# Minibinder design against FliW

The target was the flagellar assembly factor FliW from a Bacillota bacterium.

Target sequence: MQVRSVRFGTLSVDDDKIILFPKGIPGFEDARRFFLLDHAGNPRIKWLHSADDEGLALVVADPFDLFEEYRPDIPDEAARDLGIAAPDRALVLTVLTVRAGQREGEPPVITANLLAPIIMSQDHRVGAQVLLRSGEYSVRQRVPLGMGGRAKSVPSGGGSSGDAQASAG

Starting binder: MKKYSVPYMTKEDGNLLFALLKILVAEELKAKGEKSETISLKFRDADTGEIEEFTAEVEPDKIEFN

A model of the two together, with the target as the first chain:
């Protein structure tokens, strides 16, 4: 099929690459057909692009490559709606955003939406953006960069270093 | 030219960040109707201790995909 994109112009997308999002995604409920594009400059990211909304594309990545301790508990309702019979039949993606520094010397920051991952069935080419019921994950989790960029296996239990959500961007 | 700096990170993280910065700048260029911008990212490589600098010319219709 041919798909219009504000970023890429007119794309030819094989119909078997379309992933159905029966409820769209929050804020774009009428955008129900998506496809993945590989990012040629970096294999760790992809585009999740709408076939219905030419301006709608999300940068997504594998959250397990970025966060060692990420353990999303997919709600049973979402698993049933997607036809996911076992955890290894789910593909999990996180939406990435980058924020450039506003002042000289302020470094850019990458954030990941760990509270509302994209969940797709590996068997049925169906997906959804799923709000997890746990309050421990952030919609704007800073991706750690540098030597210790990966979180430790368990946060130390003696302090208040849990996932208290800061609203500062 | 836009210049970004991070004090310290691995080269792998630098590649990821730079790919995302190119996307950010391409979106800004498109919104402003501008044709191109040169960007750079400078950091100390956490594995080698050497200074790395990535540079690219970004255009709004040159975002790469496969």
């Amino acid at each position: 099929m041919q798909v219009r994109s504000v970023r890429f112009g007119t794309l030819s997308v094989d119909d078997d690459k379309i992933i159905l999002f029966p409820k769209g995604i929050p804020g774009f409920e009428d955008a129900r057909r998506f496809f993945l594009l590989d990012h040629a400059g970096n294999p760790r990211i992809k585009w999740l692009h709408s076939a219905d909304d030419e301006g709608l594309a999300l940068v997504v990545a594998d959250p397990f490559d970025l966060f060692e301790e990420y353990r999303p508990d997919i709600p049973d309702e979402a698993a049933r709606d997607l036809g996911i019979a076992a955890p290894d039949r789910a593909l999990v993606l996180t939406v990435l955003t980058v924020r450039a520094g506003q002042r000289e010397g302020e470094p850019p920051v990458i954030t990941a939406n760990l509270l509302a991952p994209i969940i797709m069935s590996q068997d049925h080419r169906v997906g959804a953006q799923v709000l997890l019921r746990s309050g421990e994950y952030s919609v704007r989790q800073r991706v750690p960069l540098g030597m210790g960029g990966r979180a430790k296996s368990v946060p130390s239990g003696g302090g208040s270093s849990g996932d208290a959500q800061a609203s500062a961007g | 030219m836009k210049k970004y700096s991070v004090p310290y990170m691995t080269k792998e993280d630098g590649n990821l960040l730079f790919a995302l910065l190119k996307i950010l700048v391409a979106e800004e260029l498109k919104a402003k109707g501008e044709k191109s911008e040169t960007i750079s990212l400078k950091f100390r490589d956490a594995d080698t201790g050497e200074i790395e600098e990535f540079t690219a010319e970004v255009e709004p219709d040159k975002i790469e995909f496969n």

All structures and binding outcomes here were predicted by computation, with no affinity measurements behind them.

## The binder's interface helix

The first design, Leu17→Ile in the binder's helix, was predicted to destabilize the complex severely. Leu17 had rested against target Pro108 and Ile110, whereas the isoleucine version could not be placed reliably on FliW. Isoleucine is just as hydrophobic but branches next to the backbone, which may have suited both the helix and this surface less well. The starting binder remained the current lead.

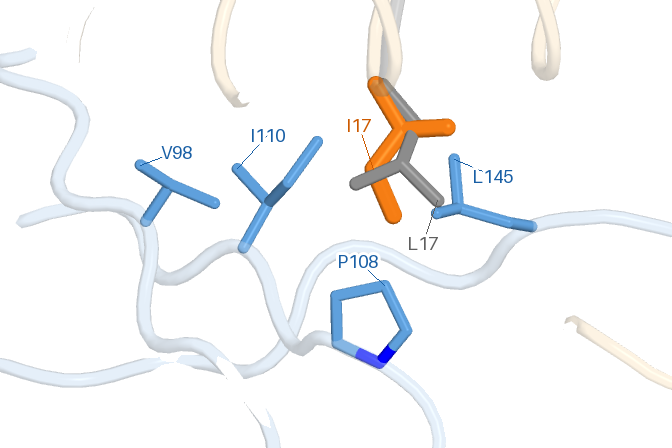
Leu17→Ile near target Val98, Pro108, Ile110 and Leu145, with the old side chain in gray, the new one in orange and target residues in blue. Each close-up shows one of several predicted models, with close polar atoms joined by dashes; the description keeps to bonds found in a majority of the models.

Lys30→Trp, further along the helix, left predicted binding essentially unchanged. The lysine had touched target Val6 and hydrogen-bonded to its backbone, while the tryptophan found no lasting partner. Those contacts apparently contributed little, and the substitution was not kept.

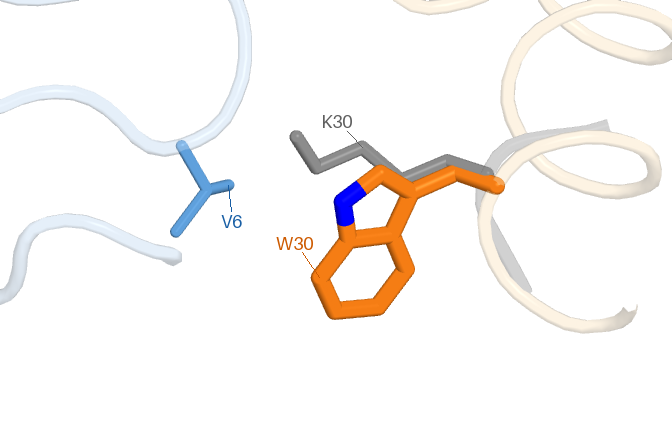
Lys30→Trp beside target Val6.

Leu20→Ser gave a much poorer predicted binder. Leu20 had sat on a hydrophobic patch formed by target Ile45, Val98 and Ile110, and with serine there was no dependable model of the complex. A short, polar side chain probably left that patch poorly covered.

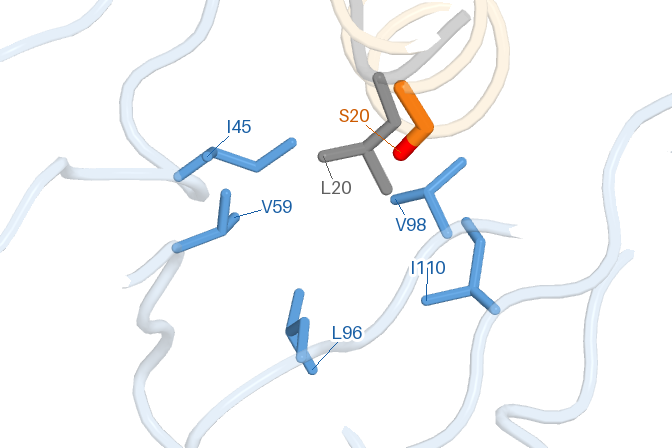
Leu20→Ser among target Ile45, Val59, Leu96, Val98 and Ile110.

Leu17→Lys was predicted to destabilize the complex. The lysine kept leucine's contacts with target Pro108 and Ile110, reached Leu145 and hydrogen-bonded to the Pro108 backbone. Nearby contacts rearranged, and binder Asn15 lost its backbone hydrogen bond to target Asn42. Lysine's long hydrocarbon stem may have imitated leucine better than isoleucine did, but at the likely cost of placing a charge among nonpolar groups.

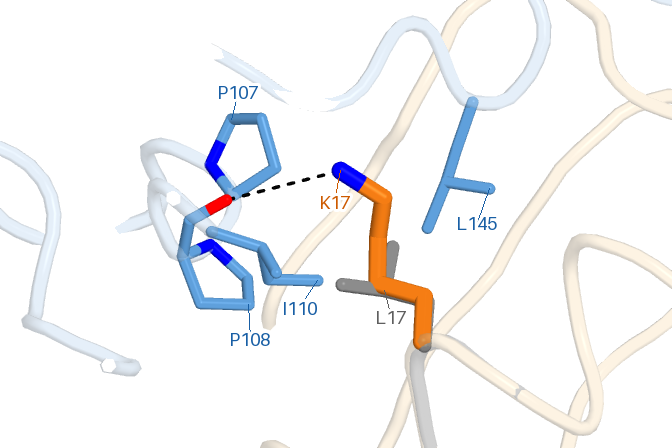
Leu17→Lys, with the old binder laid onto the new pose, near target Pro107, Pro108, Ile110 and Leu145.

Glu27→Asp, also in the helix, was predicted to stabilize the complex. Both acids formed a salt bridge with target Arg7, so the contacts alone did not explain the gain. Aspartate is shorter by a methylene group and may have held the same charge pair with less loss of flexibility. This design became the current lead.

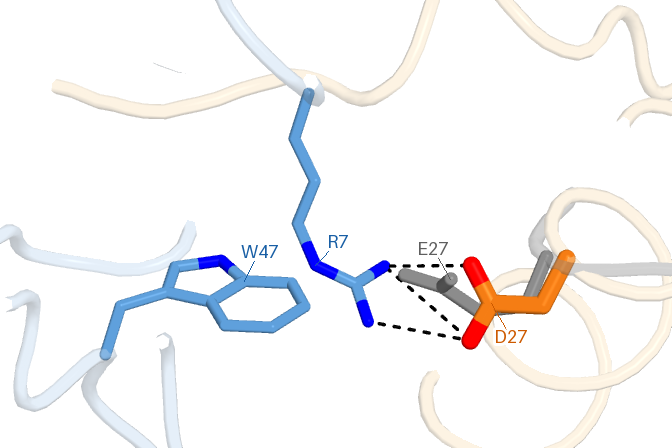
Glu27→Asp with target Arg7 and Trp47.

## Around the start of the helix

Met9→Ile, in the loop before the helix, made a poorer predicted binder than the current lead. Methionine had leaned on target Leu145, and isoleucine touched both Leu145 and Gly146. Nothing in those contacts accounted for the decline, and Met9 stayed.

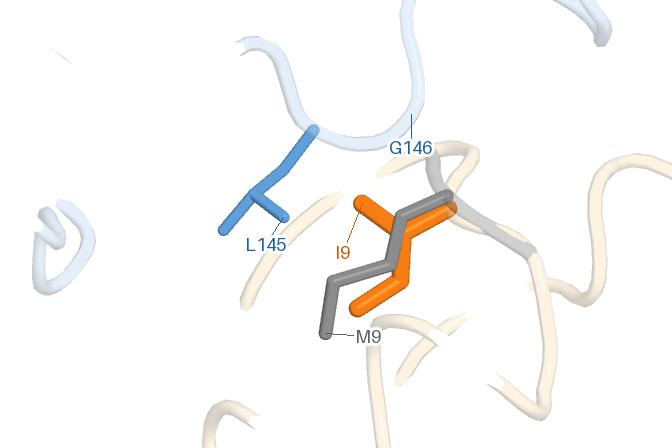
Met9→Ile beside target Leu145 and Gly146.

Predicted stability was about the same with Glu12→Gln, near the beginning of the helix. Glu12 had lain against target Arg44, forming a salt bridge and a backbone hydrogen bond with it. Glutamine kept only the packing, while binder Tyr8 picked up target Met147. The charge seemed dispensable, perhaps because binder Asp13 also paired with Arg44. The current lead did not change.

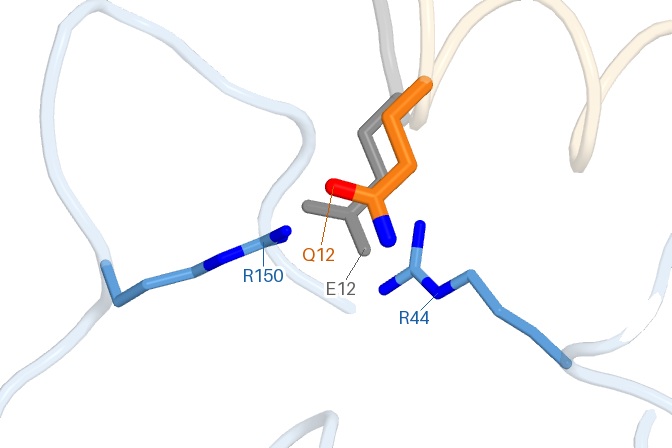
Glu12→Gln with target Arg44 and Arg150.

The helix substitution Ala19→Lys was predicted to destabilize the complex greatly. Alanine had only grazed target His39, Asn42 and Ile45, yet the lysine design had no trustworthy bound arrangement. Light contact need not mean spare room, and a long, charged side chain may have crowded these residues.

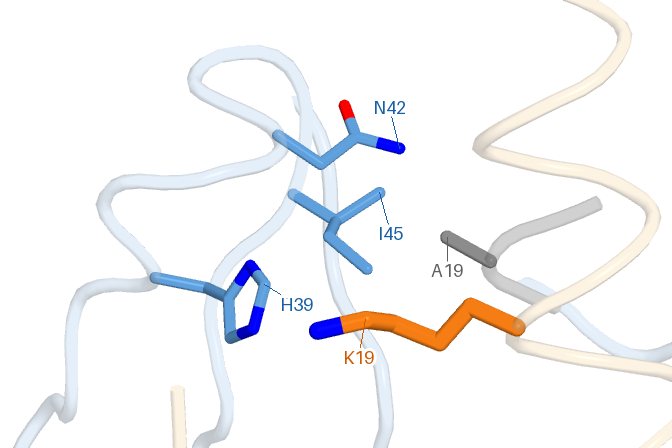
Ala19→Lys near target His39, Asn42 and Ile45.

The next design combined Leu16→Val in the helix with Glu64→Val in the C-terminal loop and was a far poorer predicted binder. Leu16 had contacted target Ile110, and Val16 also met Asn42 and Ile45. Glu64 had skimmed target Phe8, His39, Ala40 and Trp47, but Val64 settled on a different patch comprising Phe28, Leu56 and Leu58. The binder shifted, losing the salt bridge from its Asp27 to target Arg7 and the contact of its Val6 with target Pro108. The new hydrophobic residue in the tail may have encouraged this move, although the two substitutions could not be judged separately.

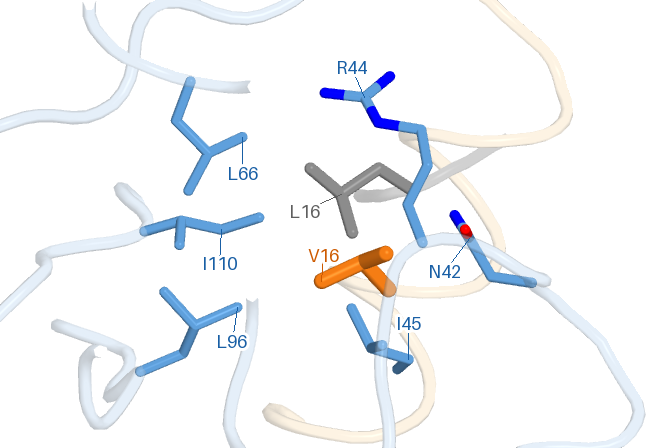
Leu16→Val among target Asn42, Arg44, Ile45, Leu66, Leu96 and Ile110.

Pairing Ser5→Phe in the first strand with Met9→Phe was predicted to destabilize the complex strongly. Ser5 had brushed target Pro107 and Pro108, and Phe5 brushed only Pro107. Phe9 kept methionine's contact with target Leu145 and added Gly146. Binder Asn15 still hydrogen-bonded to target Asn42, though no longer through its backbone. These modest changes did not explain so large a loss or show which phenylalanine caused it. The current lead still carried only Glu27→Asp.

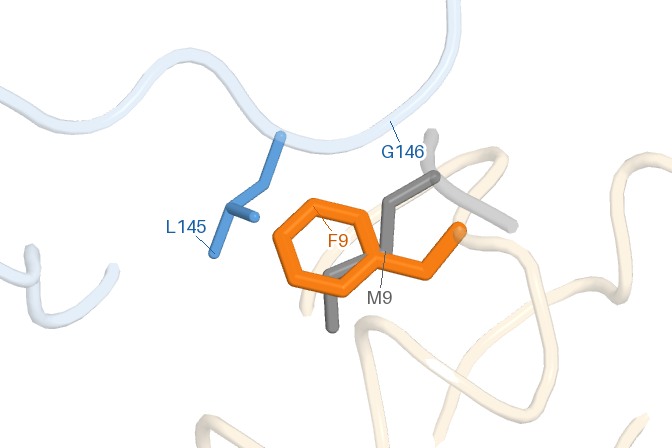
Met9→Phe beside target Leu145 and Gly146.

## The central patch and the C-terminal loop

Leu16→Phe together with Phe65→Tyr, in the C-terminal loop, produced a better predicted binder. Where Leu16 had touched only target Ile110, the phenylalanine ring reached Arg44, Ile45, Leu66, Leu96 and Ile110. Binder Leu20 gained contacts with target Ile45 and Leu96, and binder Ile23 with target Val59, although the backbone hydrogen bond from binder Asn15 was lost. Tyr65 lay on target Phe8, Leu11 and Leu37, just as Phe65 had. Fuller coverage of the hydrophobic patch was a plausible explanation, but neither substitution was tried alone. Both were carried into the current lead.

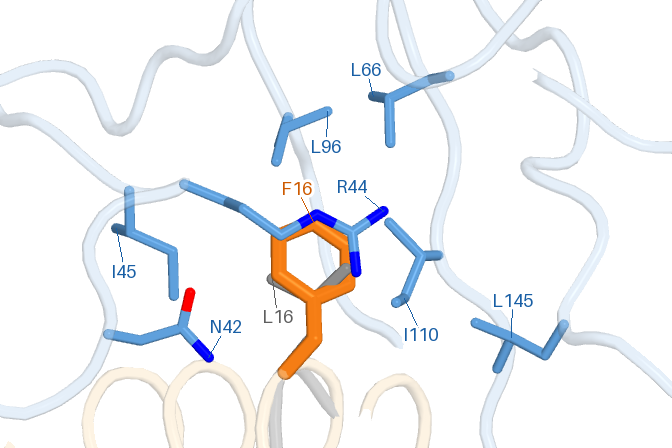
Leu16→Phe among target Asn42, Arg44, Ile45, Leu66, Leu96, Ile110 and Leu145.

Glu64→Ile was predicted to destabilize this complex. Glu64 now made a backbone-to-backbone hydrogen bond with target Ala40, which isoleucine preserved while also packing against that residue. Binder Ile23 gained target His39, but in the tail Ile63 lost target Trp47 and Asn66 lost its packing on Ala40. The branched side chain may have improved its own contact at its neighbours' expense, and it was not retained.

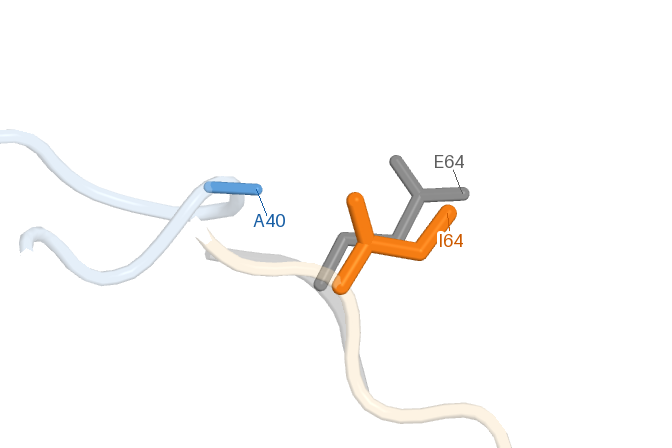
Glu64→Ile beside target Ala40.

One position earlier, Ile63→Tyr was predicted to stabilize the complex. Isoleucine had contacted target Trp47, whereas tyrosine spanned Arg7, Phe8 and Trp47. Binder Glu64 also came to rest on target His39, while the salt bridge between binder Glu12 and target Arg44 disappeared. A broad aromatic ring probably suited this cluster of rings and a flat arginine group better than a compact aliphatic side chain did. The current lead took up Tyr63.

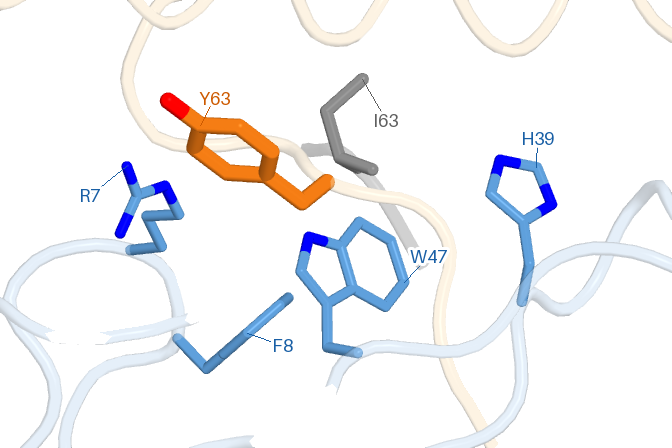
Ile63→Tyr with target Arg7, Phe8, His39 and Trp47.

## The strands and the interface edges

Ser5→Gly yielded a far poorer predicted binder. Serine had made only glancing contact with target Pro107 and Pro108; glycine made no persistent contact, and the binder moved on the target. So little direct contact was lost that the cause may have been structural. Glycine could have loosened the strand that presented binder Tyr4 and Val6 to target Pro108.

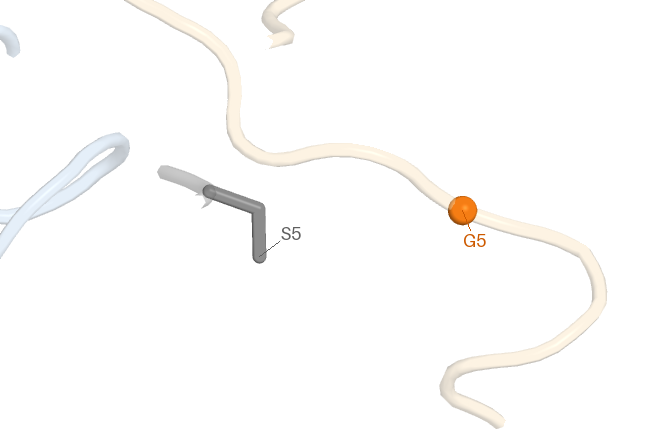
Ser5→Gly, with the old binder laid onto the new pose and no target residue close enough to draw.

Lys30→Ile with Glu64→Lys was predicted to destabilize the complex. Position 30 exchanged its hydrogen bond to the target Val6 backbone for packing on Arg7. Position 64 left target His39 and Ala40 for Phe8 and Gly9. Binder Tyr65 gained a backbone hydrogen bond to target Phe8, and binder Glu12 recovered its salt bridge. However, binder Asn66 lost its backbone hydrogen bond to target Asp38, Tyr63 lost target Arg7, and Tyr4 lost target Ala100. The rearranged tail was a possible cause, though neither substitution was isolated. The current lead was unchanged.

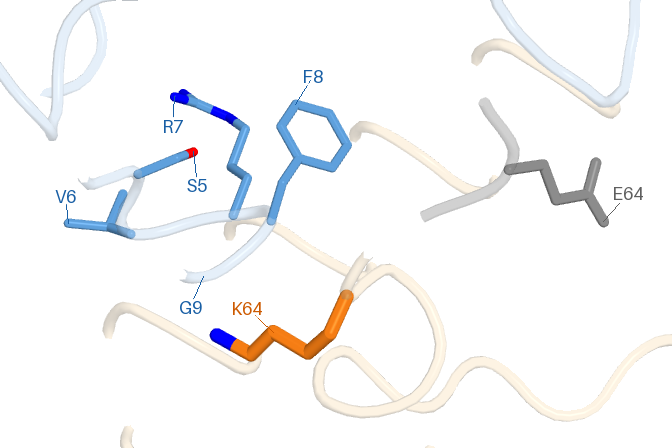
Glu64→Lys, with the old binder laid onto the new pose, near target Ser5, Val6, Arg7, Phe8 and Gly9.

Glu57→Lys, in the third strand, made no appreciable difference to predicted binding. Neither side chain engaged FliW consistently, which probably explained why reversing the charge mattered so little. Glu57 was kept.

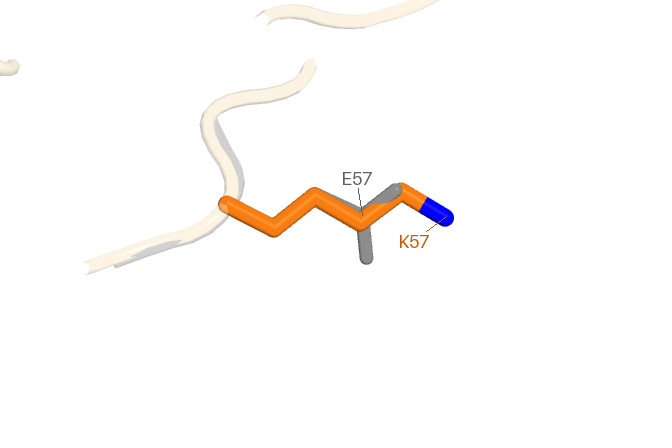
Glu57→Lys, with no target residue close enough to draw.

A design with both Met9→Ile and Lys30→Phe was about as good a predicted binder as the current lead. Ile9 touched target Leu145 as methionine had, and Phe30 packed against target Val6 in place of lysine's hydrogen bond. Met9→Ile alone had been unfavorable earlier, but both the surrounding sequence and position 30 now differed, so compensation by Phe30 could not be established. Neither substitution was adopted.

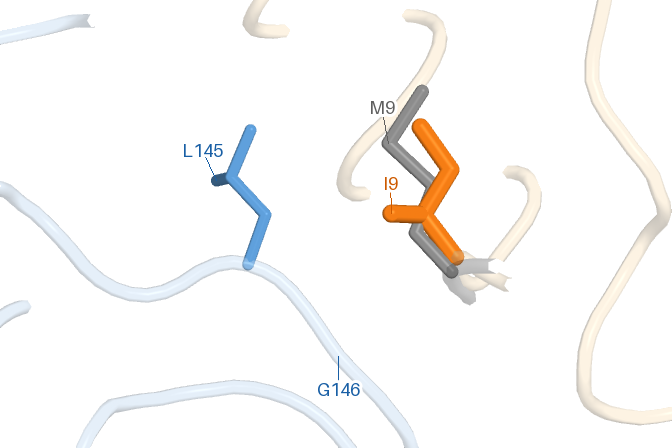
Met9→Ile with target Leu145 and Gly146.

Ala19→Ser left the predicted stability of the complex roughly where it was. Like alanine, serine only just reached target His39, Asn42 and Ile45, and the salt bridge from binder Glu12 to target Arg44 reappeared. Taken with the lysine result, this suggested that the site accepted a small side chain, even a polar one. Ala19 remained.

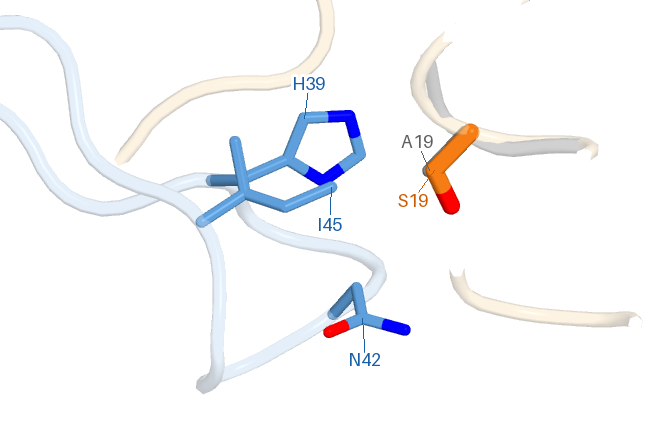
Ala19→Ser near target His39, Asn42 and Ile45.

## The interface as a whole

The best design carried Leu16→Phe, Glu27→Asp, Ile63→Tyr and Phe65→Tyr. It was a far better predicted binder than the starting sequence, and its interface was modelled with confidence.

Best binder: MKKYSVPYMTKEDGNFLFALLKILVADELKAKGEKSETISLKFRDADTGEIEEFTAEVEPDKYEYN

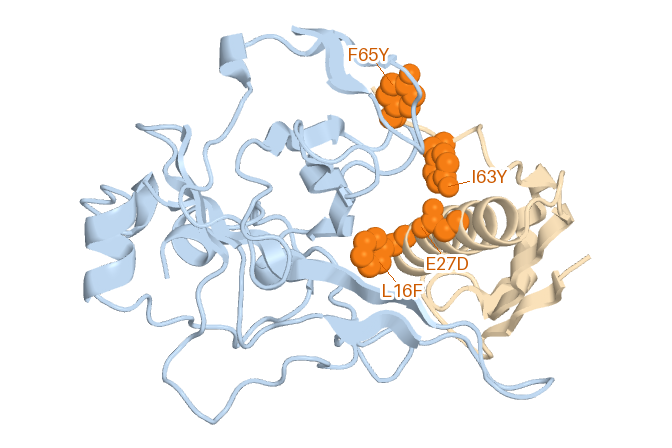
The whole final complex, with the target in pale blue, the binder in pale orange and the side chains that differ from the start as orange spheres.

The predictions favored a hydrophobic helix face against target Ile45, Leu96, Val98, Pro108 and Ile110. On the binder, that meant leucine at 17 and 20 and phenylalanine at 16, the last supported only in combination with Tyr65. Binder Tyr4, Val6, Leu21, Ile23 and Leu24 extended this surface, and Asp13 paired with target Arg44, but none of them was varied.

Around target Arg7, Phe8 and Trp47, the predictions favored a short acid at binder position 27 and tyrosine at 63. They also favored keeping an aromatic ring at 65 against target Phe8 and Leu11, with the backbones of binder Glu64 and Asn66 hydrogen-bonded to target Ala40 and Asp38. Position 19 did best with a small residue, while positions 12, 30 and 57 each tolerated a change of charge.

The predictions argued against isoleucine or lysine at 17, serine at 20 and lysine at 19. Every design that replaced Ser5 or Glu64 was also a poorer predicted binder, although several carried a second substitution, and no replacement of Met9 brought a gain. Added contacts were not favored when they came with a shifted binder or a tail loosened from the target's Asp38–Ala40 loop.